A nanobody against the RNA-binding domain of ribonuclease 3

The target was the double-stranded RNA-binding domain of ribonuclease 3 from Rhodobacter capsulatus. The site spanned a proline-rich loop, neighbouring strands and a short turn. All structures and outcomes here came from computation, not experiment.

Target sequence: DPKTALQEWAQARGLPPPRYETLGRDGPDHAPQFRIAVVLASGETEEAQAGSKRNAEQAAAKALLERLER

Starting nanobody: QVQLQESGGGLVQPGGSLRLSCAASGSISSFFFLGWYRQPPGKQREWVATITSSGETYYADSVKGRFAISRDNAKNTVYLQMNDLKPEDTAVYYCNALSVLRNSWGQGTQVTVSS

Structure prediction before any mutation:
Amino acid sequence: DPKTALQEWAQARGLPPPRYETLGRDGPDHAPQFRIAVVLASGETEEAQAGSKRNAEQAAAKALLERLER
Amino acid sequence: QVQLQESGGGLVQPGGSLRLSCAASGSISSFFFLGWYRQPPGKQREWVATITSSGETYYADSVKGRFAISRDNAKNTVYLQMNDLKPEDTAVYYCNALSVLRNSWGQGTQVTVSS
């Protein structure tokens, strides 16, 4: 689970938990697209878009974690 | 964009204390993270401490128990109380205010710990 893994990454470094923010909602009501960003206190951020807030948060967390673990 | 200005740096002996201040040109209440970083001579900038919008505090292992971060939203100011200072704490200290859309840095204040 990418949100859990990102939280563990932050905790291991003494940082606060990541923060998620909805940037916007697009598309028709029956097929919405949510834009979500995640930010770490260390300054790294990523965003993603998906059909639900939860899926967008998971995608943003996954993208950020992949960048951090390179 | 909020402008940040640090103050309170200086020369201090090992074991001494300093209090840094970071004055913001506007409201700091909406930032997710307010923090302090430092750049020691010849090294990369490193995280020191963060206070969240809810008031929770977090510290790097190297300063835990010696430094305390705080904030005063009414004065738009963030503080770093530094106690039991050591030569390895010598650095330029930077204030940072961070949210999704804004990432603001101050210009830095020099702290030198030397006998």
């Amino acid at each position: 689970d990418p949100k859990t893994a990102l939280q563990e990454w932050a905790q291991a470094r003494g940082l606060p938990p990541p923060r998620y923010e909805t940037l916007g909602r697009d598309g028709p009501d029956h097929a919405p697209q949510f834009r979500i960003a995640v930010v770490l206190a260390s300054g790294e951020t990523e965003e993603a878009q998906a059909g639900s807030k939860r899926n967008a948060e998971q995608a943003a967390a996954k993208a950020l974690l992949e960048r951090l673990e390179r | 964009q909020v402008q940040l200005q640090e103050s309170g740096g200086g020369l201090v002996q090992p074991g001494g204390s300093l209090r840094l201040s970071c004055a913001a040109s506007g409201s700091i209440s909406s930032f997710f993270f307010l923090g302090w970083y430092r750049q020691p001579p010849g090294k990369q900038r490193e995280w020191v401490a963060t206070i969240t919008s809810s008031g929770e505090t977090y510290y790097a292992d190297s300063v835990k128990g010696r430094f305390a971060i705080s904030r005063d939203n009414a004065k738009n100011t963030v503080y770093l109380q530094m106690n039991d200072l050591k030569p390895e704490d010598t650095a330029v200290y930077y204030c940072n205010a961070l949210s999704v859309l804004r990432n603001s840095w101050g210009q830095g204040t020099q702290v030198t710990v030397s006998s």

Numbering is sequential along each chain, not by an antibody scheme, and all mutations were in the binder. At the start, its CDR1 phenylalanines lay around target Arg19 and Val39, CDR2 met Leu15, Pro16 and Arg19, and CDR3 touched Glu21, Ala37, Val39 and Ala41. Each variant was compared with the parent sequence, the best design up to that point.

1. Once leucine 98 to arginine was introduced in CDR3, the predicted interaction weakened. Leucine had packed against target Val39 and Ala41; arginine kept Val39 but traded Ala41 for Gly43. This nonpolar patch probably offered little to compensate a charge.

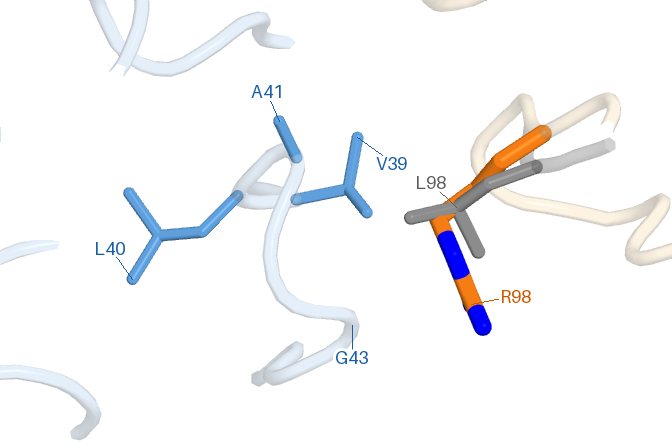
Leucine 98 to arginine near target Val39, Ala41 and Gly43, with the old side chain gray, the new one orange and target residues blue. Only one of the repeated predictions is pictured each time, with dashes for its possible hydrogen bonds; the description keeps to bonds found in a majority of the models.

2. Introducing tyrosine 58 to isoleucine in CDR2 and valine 100 to threonine in CDR3 greatly decreased predicted affinity. Tyrosine had covered target Leu15 and Pro16, and valine had met Glu21, Ala37 and Val39. The variant could not be placed reliably, so either the lost ring or the added hydroxyl may have been responsible.

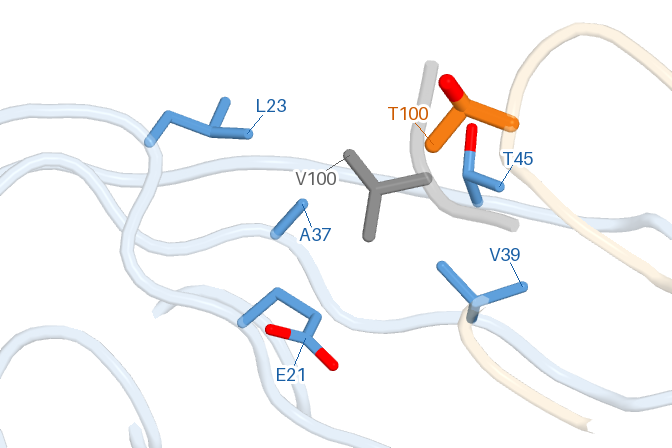
Valine 100 to threonine near target Glu21, Ala37 and Val39.

3. Leucine 101 to histidine in CDR3 gave an improvement in predicted binding. Leucine had made no consistent contact, whereas histidine grazed target Leu23 and Glu47, and binder Leu98 picked up Gly43. A polar residue may suit this edge, though such light contacts explain little. This became the parent sequence.

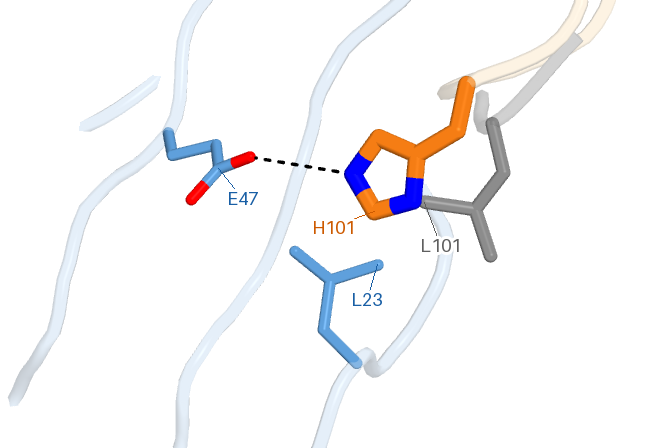
Leucine 101 to histidine near target Leu23 and Glu47.

4. With phenylalanine 32 to tyrosine in CDR1 and leucine 98 to asparagine, the binder was predicted to bind much more loosely. The original residues had both packed on target Val39, from CDR1 and CDR3 respectively. No dependable pose emerged, but a polar amide seemed a poor substitute for leucine against Val39 and Ala41.

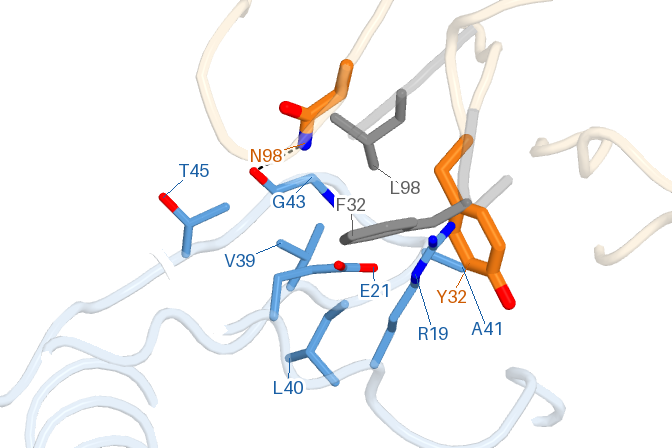
Phenylalanine 32 to tyrosine and leucine 98 to asparagine near target Arg19, Glu21, Val39 and Ala41.

5. When phenylalanine 32 to asparagine and leucine 98 to phenylalanine were introduced, the modelled complex was far weaker. Again the binding pose was uncertain. Removing the ring that covered target Arg19, Glu21 and Val39 could have hurt, as could crowding Ala41 with a new one.

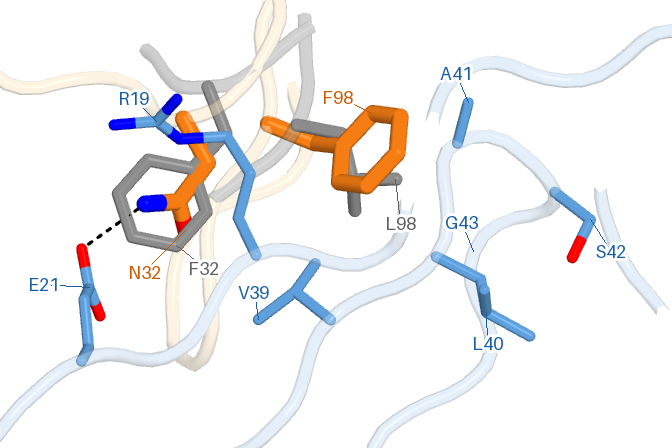
Phenylalanine 32 to asparagine and leucine 98 to phenylalanine near target Arg19, Val39 and Ala41.

6. Per the model, phenylalanine 32 to tyrosine with serine 53 to aspartate in CDR2 probably boosted affinity. Tyrosine kept the packing on target Arg19 and Val39 and hydrogen-bonded to Glu21, while aspartate turned serine's hydrogen bond with Arg19 into a salt bridge. Both were carried forward, their shares unresolved. Tolerance of Tyr32 here pointed to Asn98 as the problem in variant 4.

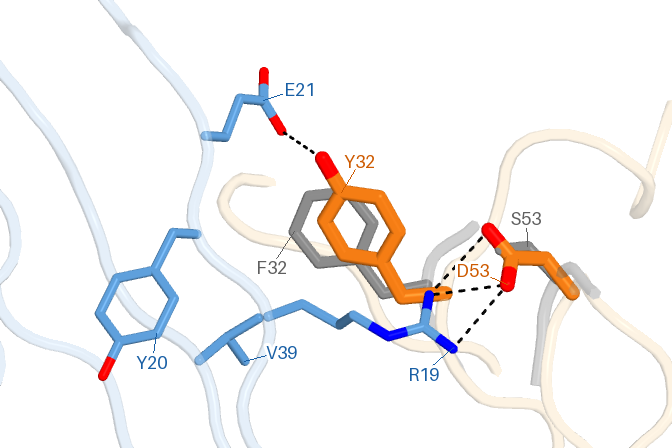
Phenylalanine 32 to tyrosine and serine 53 to aspartate near target Arg19, Glu21 and Val39.

7. Once aspartate 53 to serine and leucine 98 to valine were introduced, the computed interaction weakened. The salt bridge to target Arg19 reverted to a hydrogen bond, and the shorter valine touched Gly43 but neither Val39 nor Ala41. Either loss could have contributed.

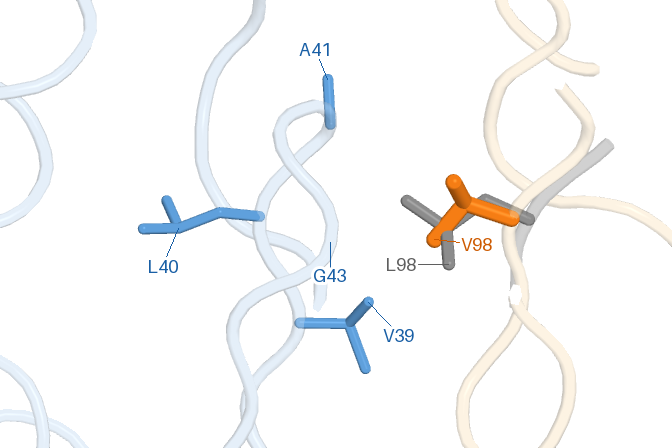
Leucine 98 to valine near target Val39, Ala41 and Gly43.

8. Introducing leucine 98 to tryptophan and valine 100 to isoleucine sharply decreased predicted affinity. Both enlarged side chains that already rested on target Val39, and no trustworthy pose was obtained. Crowding was plausible, particularly from the indole, though neither mutation was tested alone.

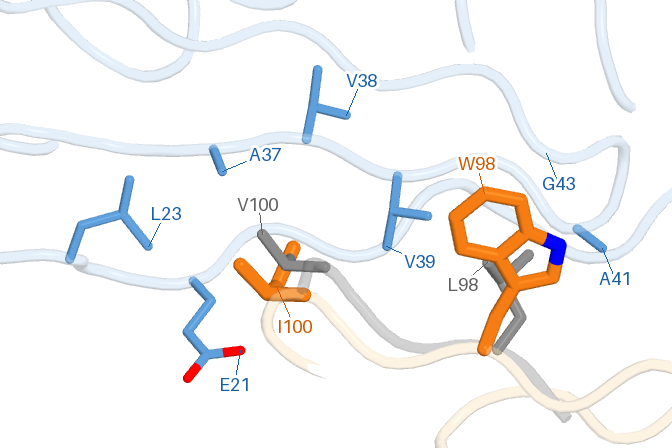
Leucine 98 to tryptophan and valine 100 to isoleucine near target Ala37, Val39 and Ala41.

9. Glycine 55 to aspartate in CDR2 with arginine 102 to glutamate in CDR3 improved computed binding. Neither position held a stable target contact before or after, although binder His101 gained a hydrogen bond to target Glu21. The effect was presumably indirect, through charge or loop shape. Both entered the parent sequence.

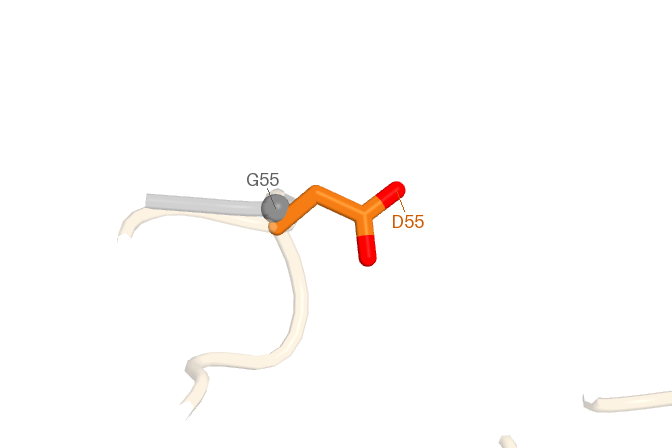
Glycine 55 to aspartate, with no target residue close enough to be drawn.

10. With tyrosine 32 to isoleucine and tyrosine 59 to isoleucine in CDR2, the binder was expected to bind more loosely. Ile32 still met target Arg19 and Glu21 but lost Val39 and the hydrogen bond; position 59 gave up only a glancing contact with Gly14. Nearby packing rearranged, with binder Val100 moving from Val39 to Leu23, and His101 lost its hydrogen bond. The missing ring at 32 seemed the likelier cause.

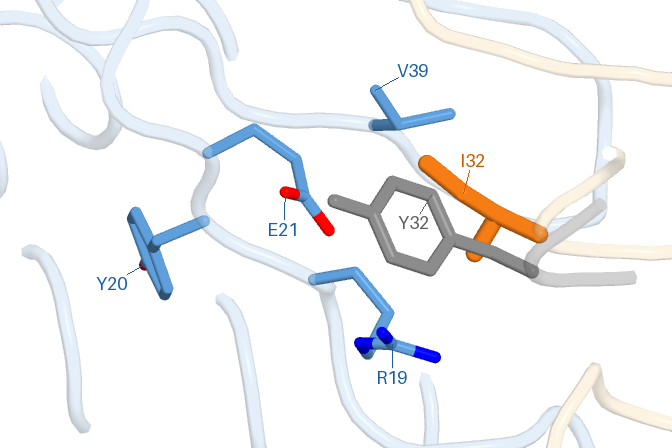
Tyrosine 32 to isoleucine near target Arg19, Glu21 and Val39.

11. When tyrosine 58 to arginine and asparagine 103 to serine in CDR3 were introduced, the predicted complex was much weaker. Arginine still packed on target Leu15 and Pro16 and even hydrogen-bonded to the Leu15 backbone. Serine lost a marginal contact with Gly43, and binder Leu98 left Val39. These changes hardly explain so large a drop, though a flat ring may cover proline better than a flexible, charged chain.

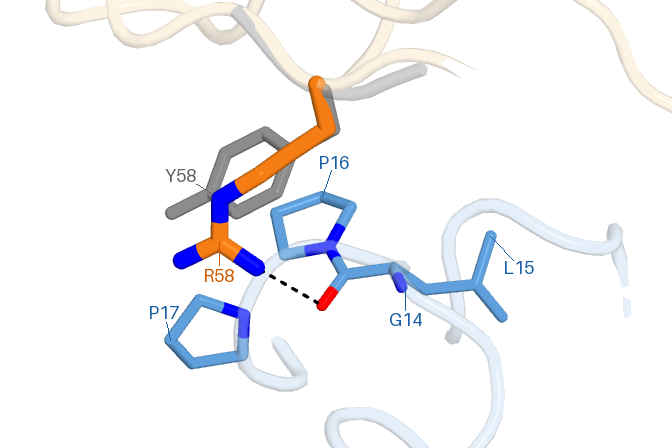
Tyrosine 58 to arginine near target Leu15 and Pro16.

12. Per the model, serine 30 to arginine in CDR1 with leucine 98 to isoleucine probably raised affinity. Position 30 stayed clear of the target. Isoleucine packed only on target Ala41, where leucine had also reached Val39 and Gly43, and binder His101 lost its bond to Glu21. The contacts did not explain the gain, but both mutations joined the parent sequence.

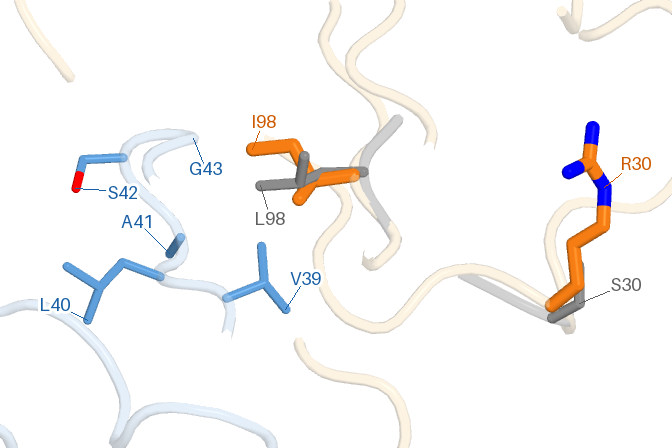
Serine 30 to arginine and leucine 98 to isoleucine, with target Val39, Ala41 and Gly43.

13. Once phenylalanine 33 to tryptophan in CDR1 and serine 99 to glutamine in CDR3 were introduced, the modelled interaction weakened. Tryptophan kept phenylalanine's partners, target Pro16, Arg19, Val39, Leu40 and Ala41, and position 99 still only brushed Val39. However, binder Tyr32 lost packing on Glu21 and Val39, and Thr52 lost a hydrogen bond it had acquired to Arg19. The larger ring may have displaced its neighbours.

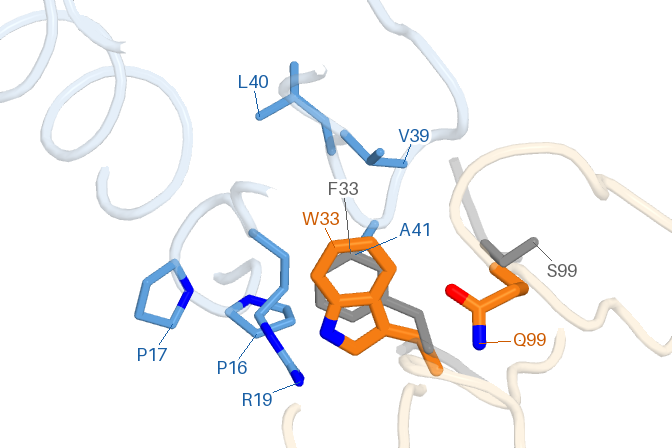
Phenylalanine 33 to tryptophan and serine 99 to glutamine near target Pro16, Arg19, Val39 and Ala41.

14. Introducing aspartate 53 to serine alone greatly decreased predicted affinity. The salt bridge with target Arg19 dwindled to a faint contact, binder Thr52 lost its bond to that arginine, and Val100 left Ala37. This isolated the aspartate's value, and suggested that it held Arg19 in place for other partners.

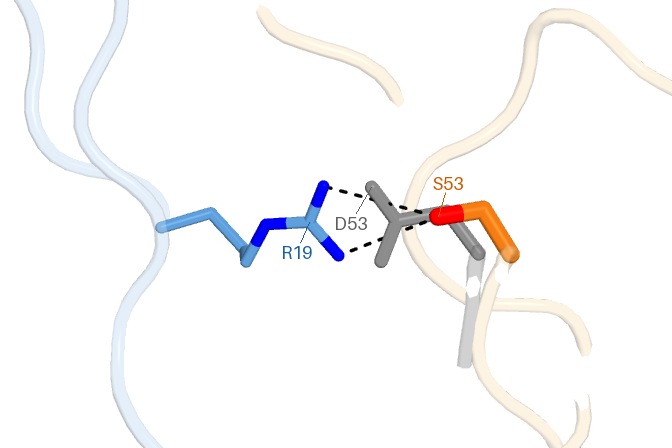
Aspartate 53 to serine beside target Arg19.

15. Tyrosine 32 to tryptophan with phenylalanine 33 to valine brought a steep decline in predicted binding. Valine retained only target Ala41, while tryptophan abandoned Glu21 and spread over much of phenylalanine's former site. Binder Tyr37 and Ile98 lost their hold on Ala41, and Thr52 its bond to Arg19. Apparently one large ring could not replace the pair.

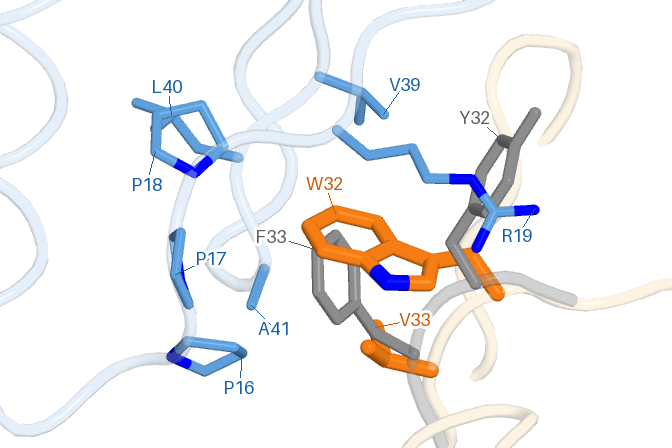
Tyrosine 32 to tryptophan and phenylalanine 33 to valine near target Pro16, Arg19, Val39 and Ala41.

16. With tyrosine 32 to tryptophan and threonine 50 to valine in CDR2, the binder was predicted to bind far more loosely. Tryptophan kept tyrosine's packing but not its hydrogen bond to target Glu21; valine kept Pro16 and added Ala41. Binder Val100 lost Ala37 and Val39, and Thr52 its bond to Arg19. The indole's bulk may have disturbed them, though it was never tested alone.

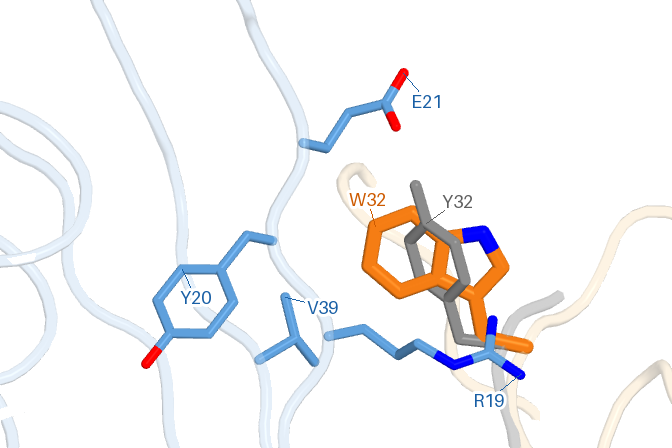
Tyrosine 32 to tryptophan near target Arg19, Glu21 and Val39.

17. When asparagine 96 to methionine was introduced in CDR3, the computed complex was weaker. Both residues only skimmed target Ala41, but binder Ile98 shifted from Ala41 to Gly43 and Thr52 lost its bond to Arg19. New hydrogen bonds from binder His101 to Glu21 and Asn103 to the Gly43 backbone apparently did not compensate.

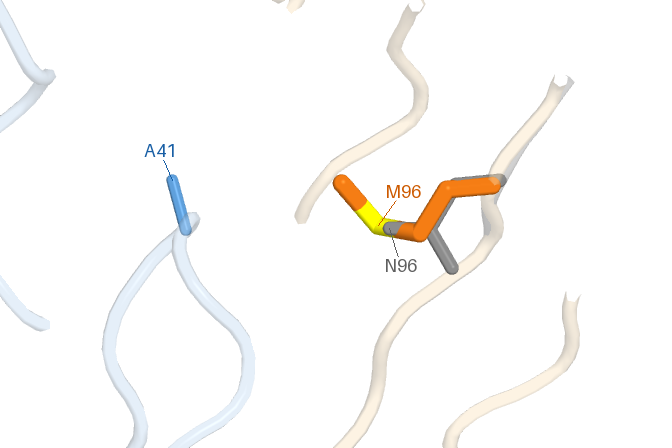
Asparagine 96 to methionine beside target Ala41.

The best design was variant 12, carrying Arg30, Tyr32, Asp53, Asp55, Ile98, His101 and Glu102. Its interface was modelled with confidence, and it was predicted to bind far better than the start.

Final nanobody: QVQLQESGGGLVQPGGSLRLSCAASGSISRFYFLGWYRQPPGKQREWVATITDSDETYYADSVKGRFAISRDNAKNTVYLQMNDLKPEDTAVYYCNAISVHENSWGQGTQVTVSS

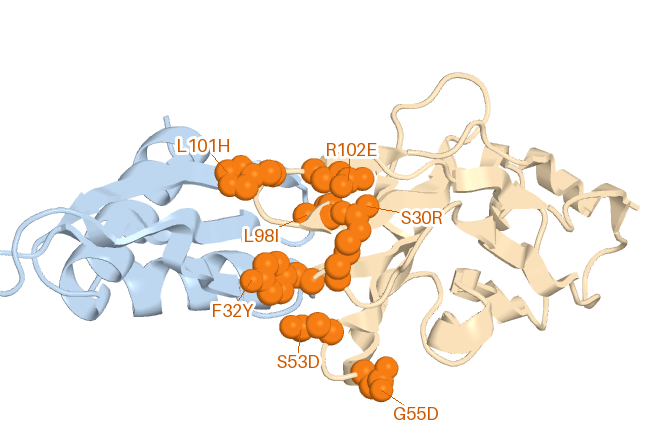
The final complex, with the target pale blue, the binder pale orange and side chains that differ from the start as orange spheres.

The predictions favor acidic and hydroxyl side chains around target Arg19: binder Asp53, the best-supported choice, with Glu56 forming another salt bridge and Thr52 a hydrogen bond. They favor Tyr32 and Phe33 as an aromatic pair over Arg19 and Val39, the tyrosine also bonding to Glu21. The target's Gly14 to Pro16 loop is covered by binder Trp47, Thr50 and Tyr58, and its Ala41 backbone is held by Tyr37. In CDR3, they favor isoleucine or leucine at 98 against Ala41, valine at 100 against Ala37 and Val39, and histidine over leucine at 101.

They argue against removing the charge at 53, arginine at 98 and methionine at 96. Less firmly, since these came in paired mutations, they disfavor tryptophan at 32 or 33, loss of a ring at 32, 33 or 58, and small, polar or aromatic residues at 98.